Interviewer: What is the target, and where is its site?

Designer: It is a Rieske domain-containing protein from Bacillales, possibly just one domain. The site spans strands and loops near the N-terminus, mixing acidic and hydrophobic side chains.

Interviewer: The target sequence is: MQEVVCQKDDLQPGEMMESTFGRHSIVVCRSSNGEYYAFMNRCIHQGAPLSKGKLCGAPEPTDNVGEYNFVKEGDILRCPWHGREFDITNKGCMLANEKLKLKDFKVMVEEDNVIVYK

The starting binder, a nanobody, is: QVQLQESGGGLVMTGGSLRLSCAVSGRTRKLNAAAWFRQAPGKEREFVSGMEWVKGRTYSADSVKDRFTISRDKTKNTVYLQMNSLKPEDTAVYYCAATFSVVFPGEWVEGNFEYWGQGTQVTVSS

Co-folded model of the target and the binder:
């Protein structure tokens, strides 16, 4: 099973959008390096709609107390309800516990079409 | 950030046809669905016809599904409603609506749409 879920130009790097694949709500993400990823539009905790979250960076401590730098800007999907964070470039694995991951889908780009496979 | 403008309304005889247009402008990337709603005097706004933006799948209310057809022109960001075999009961203000959210069957209700046009009057006379 495969479906066109959006066009390439629908997303800039660091953006995401809701779409469908079959009867499922999915979230389509474009990473900082321009690659496309897709996940079930439900967080592993309580099923929050991930498309209502944000693509951001991973926090990294600095030399100053209470200060954080962010790395991988645009590559971390933050859940809107509880702030759980997932690396979209690493199959949707949770930053805090890599044994937990989002349901991901295979994505390919053909010409101007972003295509999701089961 | 999305603006919708309807046009094409007017007076038409029973059995006639009209084509409504809805120009969609502004930040239209990631649009997921567009729809037509209508409101007759003294009645609540009701769903008429809707379309998934990317896949083009369409849905219509039972009262119009054999007579009205929704379509779009992707290059112009314009949504159309072709209304055939018009009846006096179709007299209403017709509104175009759009959303960035996915709309599943059963969810084609006004509360699921964020952006609305100002409406265009359709009057069907005997």
């Amino acid at each position: 099973m495969q479906e066109v879920v959006c066009q390439k130009d629908d997303l800039q790097p660091g953006e995401m959008m809701e779409s469908t694949f079959g009867r499922h709500s999915i979230v389509v993400c474009r990473s900082s390096n321009g690659e496309y990823y897709a996940f079930m539009n439900r967080c592993i905790h309580q099923g929050a709609p991930l498309s209502k979250g944000k693509l951001c960076g991973a926090p990294e401590p600095t030399d100053n107390v209470g200060e954080y730098n962010f790395v991988k800007e645009g590559d971390i999907l933050r859940c809107p309800w509880h702030g759980r964070e997932f690396d979209i470039t690493n199959k949707g694995c949770m930053l805090a516990n890599e044994k937990l991951k989002l349901k991901d889908f295979k994505v390919m780009v053909e010409e101007d079409n972003v295509i999701v496979y089961k | 950030q999305v603006q919708l403008q309807e046009s094409g309304g007017g007076l038409v005889m029973t059995g006639g046809s009209l084509r409504l247009s809805c120009a969609v402008s502004g930040r239209t990337r990631k649009l997921n669905a567009a729809a037509w709603f209508r409101q007759a005097p003294g009645k609540e706004r009701e769903f008429v016809s809707g379309m998934e933006w990317v896949k083009g799948r369409t849905y219509s209310a039972d009262s119009v599904k054999d007579r009205f057809t929704i379509s779009r022109d992707k290059t112009k960001n314009t949504v159309y409603l072709q209304m055939n075999s018009l009846k006096p009961e179709d007299t209403a203000v017709y509104y175009c609506a759009a959303t960035f959210s996915v709309v599943f069957p059963g969810e084609w209700v006004e509360g699921n749409f964020e952006y609305w046009g100002q409406g265009t009057q359709v009057t069907v006379s005997s």

How do they meet?

Designer: All structures and effects of substitutions here come from prediction, not measurement. Numbering is sequential along each chain, not by an antibody scheme. In the binder's CDR1, Arg29 pairs with target Glu15, while Lys30 and Asn32 hydrogen-bond to target backbone. In CDR2, Val54 meets target Cys6 and Lys55 pairs with target Glu3. CDR3's Val102 and Phe104 gather around target Thr20.

Interviewer: With that as the template, our running best, what do binder substitutions K30W, S101G and V102Y do?

Designer: The calculation strongly disfavors them. No reliable complex emerges. Lys30 lies against target Leu11 and Met17, and Val102 against target Glu18 through Thr20, so aromatic rings may crowd either spot.

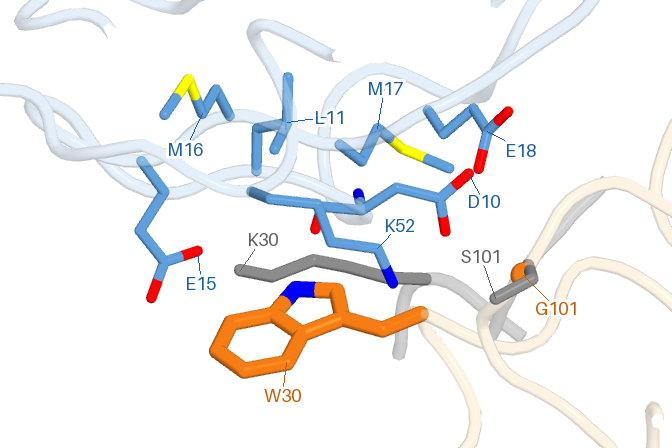
K30W and S101G overlaid on the template pose near target Met17, Glu18 and Lys52, with old side chains gray, new ones orange and target residues blue. Only one of the repeated predictions is pictured each time, with dashes for its possible hydrogen bonds; the text goes by what most predictions agree on, which may be fewer bonds.

Interviewer: What about K55H, V102Y and F104S?

Designer: They are expected to reduce affinity greatly. The placement becomes uncertain. Histidine, shorter and mostly neutral, is unlikely to keep Lys55's salt bridge to target Glu3, and serine lacks Phe104's broad surface.

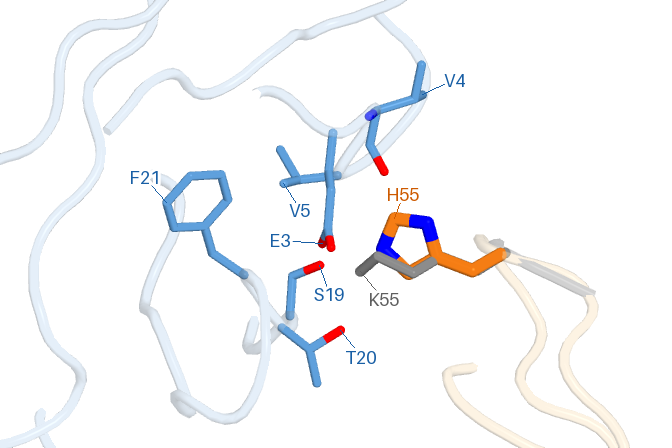
K55H overlaid on the template pose near target Glu3 and Thr20.

Interviewer: And S101N, V102T and F104T, all in CDR3?

Designer: The predicted effect is strongly negative. Without a dependable model, I can only infer that two polar threonines poorly replace the hydrophobic cover over target Thr20.

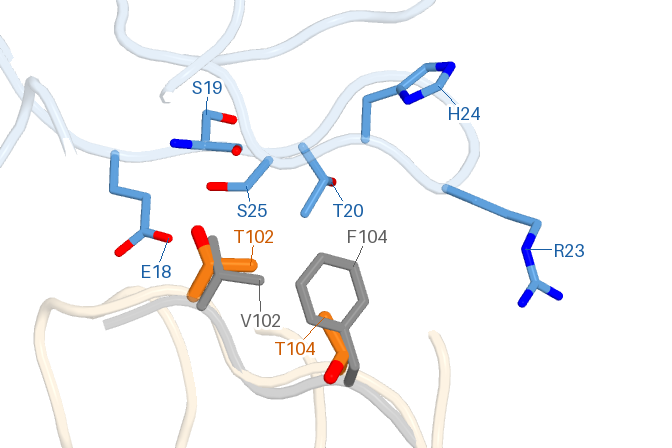
V102T and F104T overlaid on the template pose near target Glu18, Thr20 and Ser25.

Interviewer: What does R29H do alone?

Designer: It is predicted to impair binding severely. This single substitution leaves no credible pose. Arg29 contacts target Asp10 and pairs with Glu15, and histidine probably lacks the reach and charge for this acidic patch.

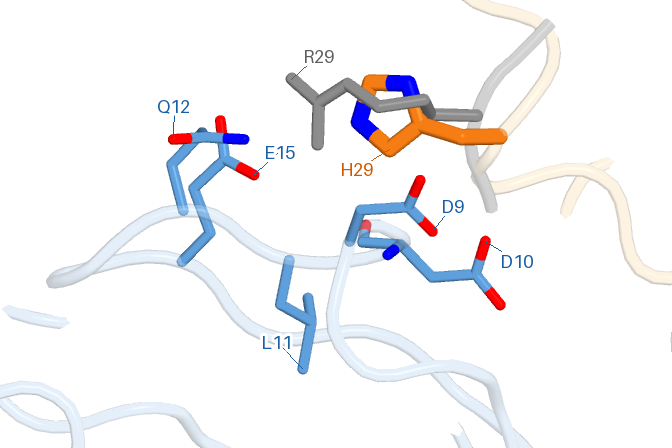
R29H near target Asp10 and Glu15.

Interviewer: How do K30D, N32G and F100Y fare?

Designer: They are heavily disfavored by the calculation. No pose is trustworthy. Aspartate brings negative charge toward an acidic surface, and glycine removes the Asn32 side chain beside target Glu18's backbone. Either could contribute.

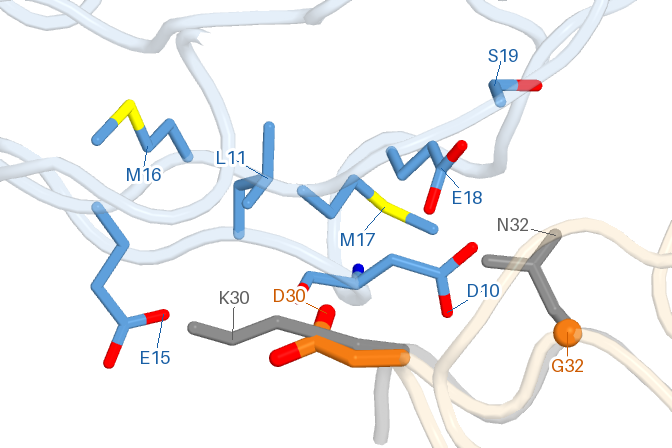
K30D and N32G overlaid on the template pose near target Glu15, Met17 and Glu18.

Interviewer: And K30G by itself?

Designer: It is expected to enhance affinity, and becomes the template. Gly30 only grazes the target, giving up lysine's packing and hydrogen bond, and Arg29 loses its bond to target Asp10's backbone. However, Arg27 now pairs with target Glu15, Arg29 reaches target Gln12, and Ser101 hydrogen-bonds to target Lys52. Glycine may let CDR1 settle more comfortably.

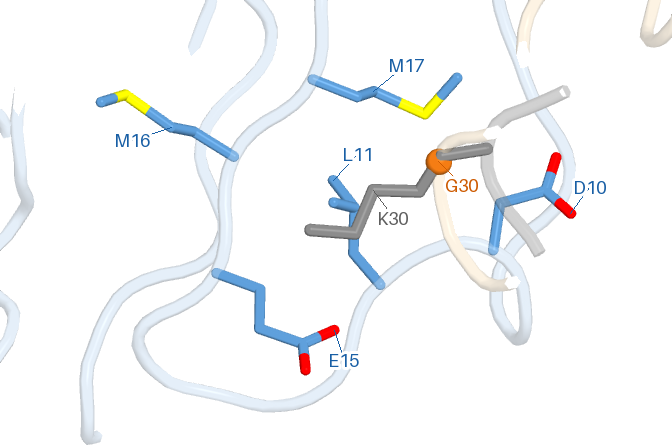
K30G near target Leu11, Met16 and Met17.

Interviewer: What follows from R29P?

Designer: The predicted effect is negative, so Arg29 stays. Proline rests against target Glu15 but cannot form a salt bridge, and the contacts with target Asp10 and Gln12 go. Framework Lys74 gains a salt bridge to target Asp10, apparently too little compensation.

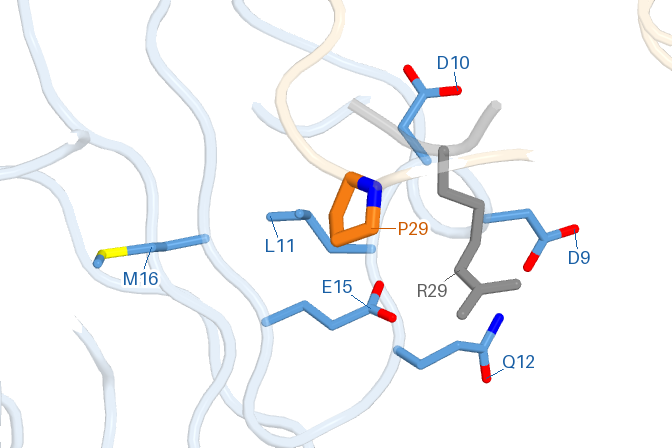
R29P near target Asp10, Gln12 and Glu15.

Interviewer: Consider R27Y, R29K and V102Y.

Designer: That design is predicted to impair binding sharply. The model cannot place it reliably. Both arginines pairing with target Glu15 are replaced, and only lysine keeps the charge, though Tyr102 could equally be responsible.

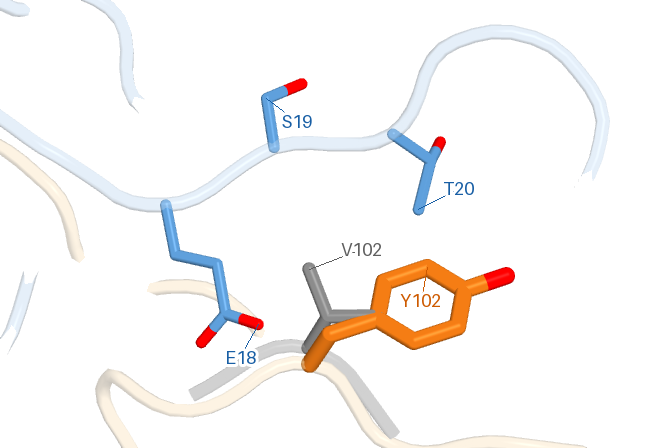
V102Y overlaid on the template pose near target Glu18, Ser19 and Thr20.

Interviewer: What of V54S, V102G and F104Y?

Designer: A large reduction in affinity is expected. No convincing complex forms. Removing both valines plausibly strips hydrophobic contact from target Cys6 and the strand around Ser19.

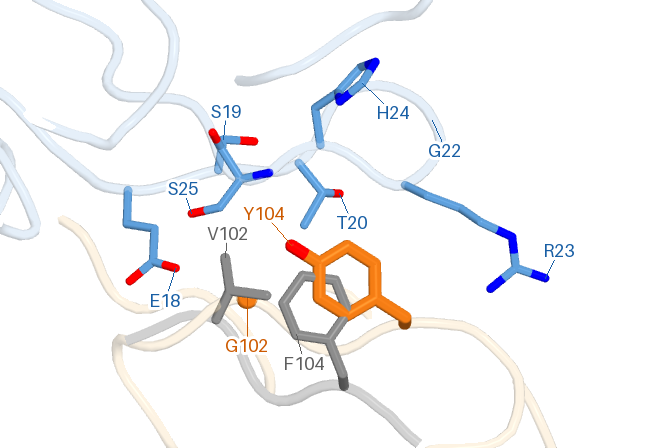
F104Y and V102G near target Ser19, Thr20 and Ser25.

Interviewer: And V54T, F100Y and F104Y?

Designer: The calculation disfavors them. Thr54, shaped like valine, still meets target Cys6. But Tyr104 keeps only target Thr20, losing Ser25, Tyr100 makes no lasting contact, and Arg27 loses its salt bridge. The added hydroxyls seem to earn nothing.

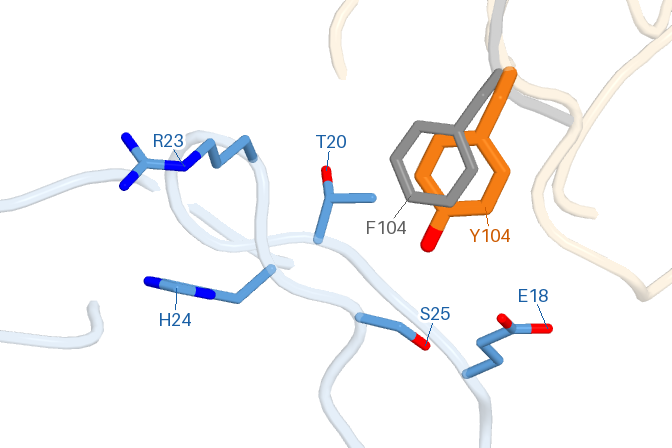
F104Y near target Thr20 and Ser25.

Interviewer: How about K55F, V102Y and F104S?

Designer: The predicted effect is very negative. The binding mode is unresolved. Phenylalanine can reproduce neither Lys55's salt bridge to target Glu3 nor its side-chain hydrogen bonding at Thr20, although both CDR3 substitutions are also suspects.

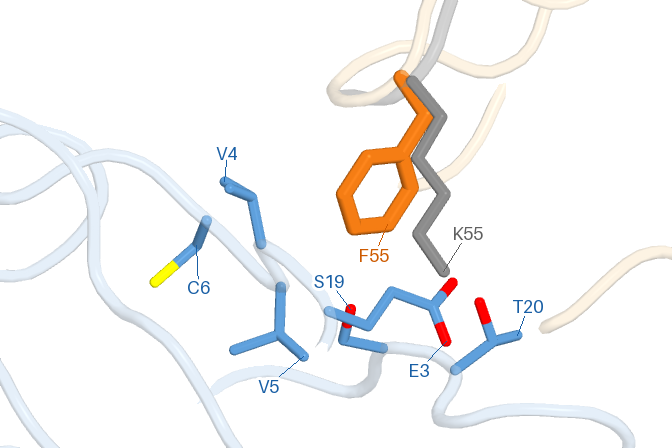
K55F overlaid on the template pose near target Glu3 and Thr20.

Interviewer: Take R29T, K55L and S101I.

Designer: They are predicted to impair binding greatly. No firm pose results. These side chains cannot supply the salt bridges to target Glu15 and Glu3 or serine's hydroxyl for target Lys52, which may explain it.

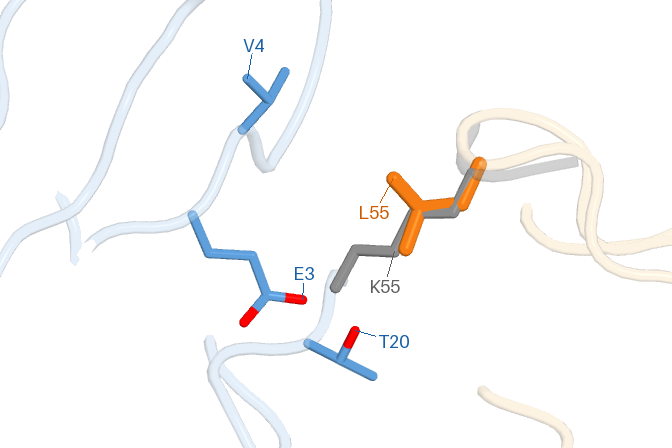
K55L overlaid on the template pose near target Glu3, Val4 and Thr20.

Interviewer: What happens with R29P, F100R and F104W?

Designer: The calculation favors this design, making it the template. Trp104 spreads across target Thr20, Arg23, His24 and Ser25, where phenylalanine covered only Thr20 and Ser25. Arg100, like its predecessor, just brushes target Glu18. Pro29 again gives up the salt bridge and was disfavored alone, so the gain presumably comes from CDR3. Tryptophan's larger ring is a plausible cause, but it is not isolated.

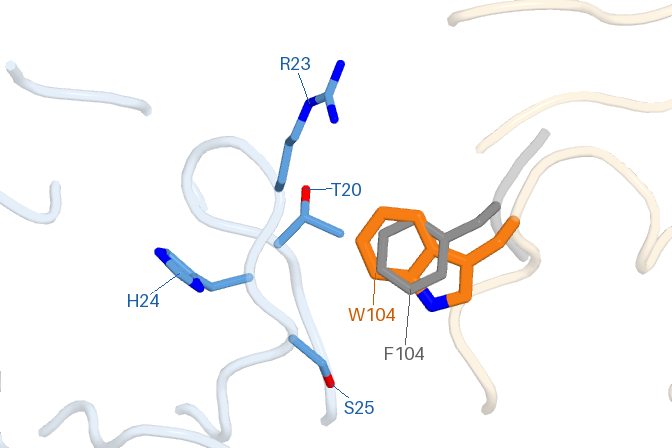
F104W near target Thr20, Arg23, His24 and Ser25.

Interviewer: And G30S, N32D and V54D?

Designer: Affinity is expected to fall steeply. The model finds no secure arrangement. Asp32 would put negative charge near target Glu18, and Asp54 would replace a hydrophobic contact with target Cys6, both likely costs.

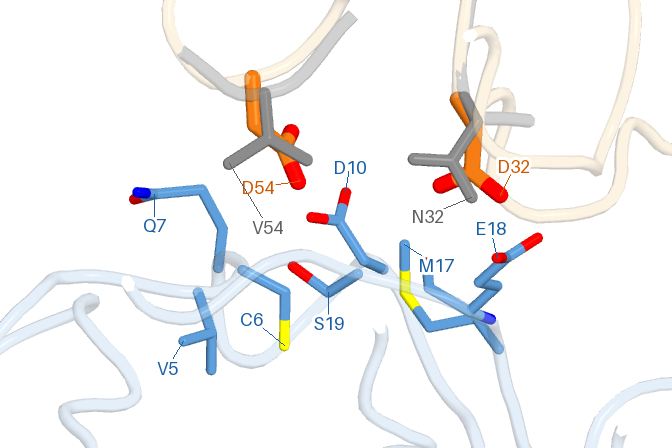
N32D and V54D overlaid on the template pose near target Cys6, Asp10 and Glu18.

Interviewer: What about P29G, G30T and K55Y?

Designer: They are strongly disfavored by the calculation. The pose is unreliable. Tyrosine removes the charge facing target Glu3, and moving the glycine may reshape CDR1.

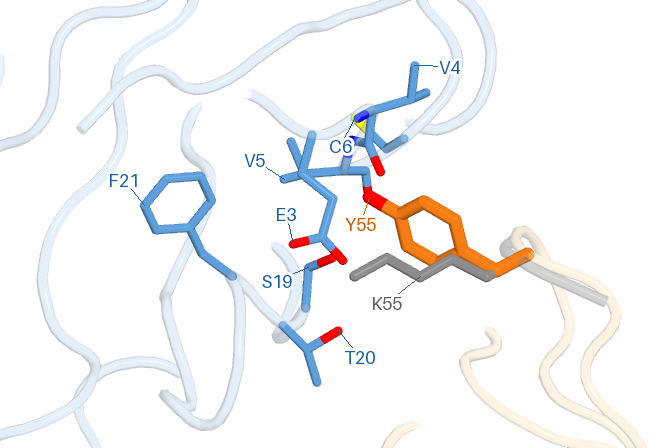
K55Y overlaid on the template pose near target Glu3 and Thr20.

Interviewer: How do R27G, K55R and V102F compare?

Designer: Their predicted effect is severely negative. No credible complex remains. Arg55 preserves the charge, but Gly27 cannot pair with target Glu15, and Phe102 may be too bulky against the target strand.

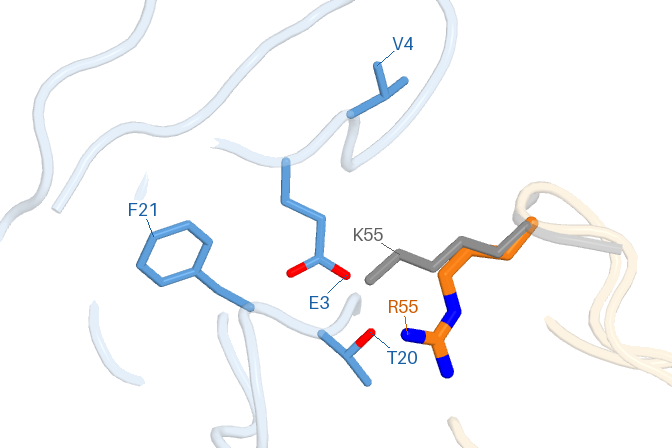
K55R overlaid on the template pose near target Glu3 and Thr20.

Interviewer: And P29R, W53F and V54L?

Designer: They are predicted to improve binding, and are carried forward. Arg29 regains target Asp10, Gln12 and the Glu15 salt bridge. Leu54 extends valine's contact with target Cys6 to Val4 and Val5, suiting that hydrophobic strand. Position 53 makes no persistent contact before or after. Binder Glu114 gains a salt bridge to target Lys52, while Lys55 loses a hydrogen bond to target Thr20. The credit cannot be divided.

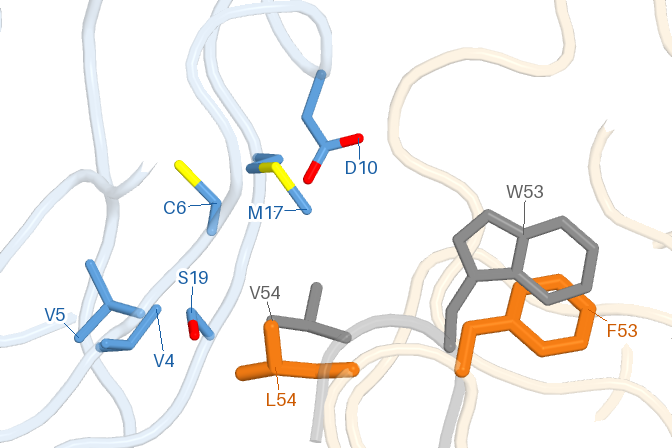
V54L and W53F near target Val4, Val5 and Cys6.

Interviewer: What do G30L, L54V and V102N do?

Designer: They are expected to reduce affinity drastically. The placement is no longer dependable. Leu30 may crowd CDR1, Val54 probably reaches less of the strand around target Val5, and Asn102 makes a hydrophobic contact polar.

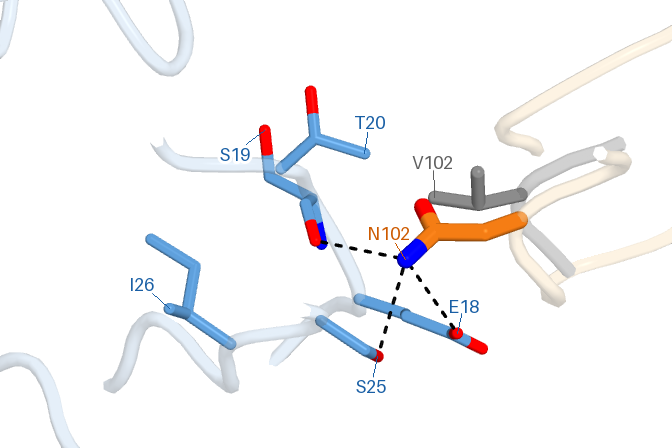
V102N near target Glu18, Ser19 and Thr20.

Interviewer: Which design is best overall?

Designer: The one carrying K30G, W53F, V54L, F100R and F104W, with Arg29 restored. The calculation strongly favors it over the start and models its interface confidently.

Its sequence is: QVQLQESGGGLVMTGGSLRLSCAVSGRTRGLNAAAWFRQAPGKEREFVSGMEFLKGRTYSADSVKDRFTISRDKTKNTVYLQMNSLKPEDTAVYYCAATRSVVWPGEWVEGNFEYWGQGTQVTVSS

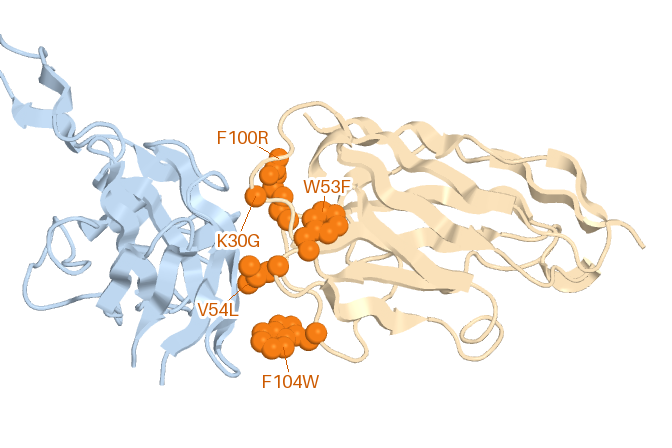
The final complex, with the target pale blue, the binder pale orange and side chains differing from the start as orange spheres.

Interviewer: What does this target want from a binder?

Designer: The predictions favor positive side chains facing its acids: binder Arg27 and Arg29 at target Glu15, Lys55 at Glu3, and Lys74 at Asp10. Binder Ser101 and Glu114 give target Lys52 polar partners, and Asn32 bonds to target Glu18's backbone.

They also favor glycine at binder position 30 and fitted hydrophobic groups: Leu54 along target Val4 through Cys6, compact Val102 against target Glu18 through Thr20, and broad Trp104 over target Thr20 and Arg23 through Ser25.

They argue against acids in CDR1 or at binder position 54, small polar residues at 104, and replacing Lys55 or Val102. Those warnings rest on combined substitutions, so they are less certain than the single-substitution support for Arg29 and Gly30.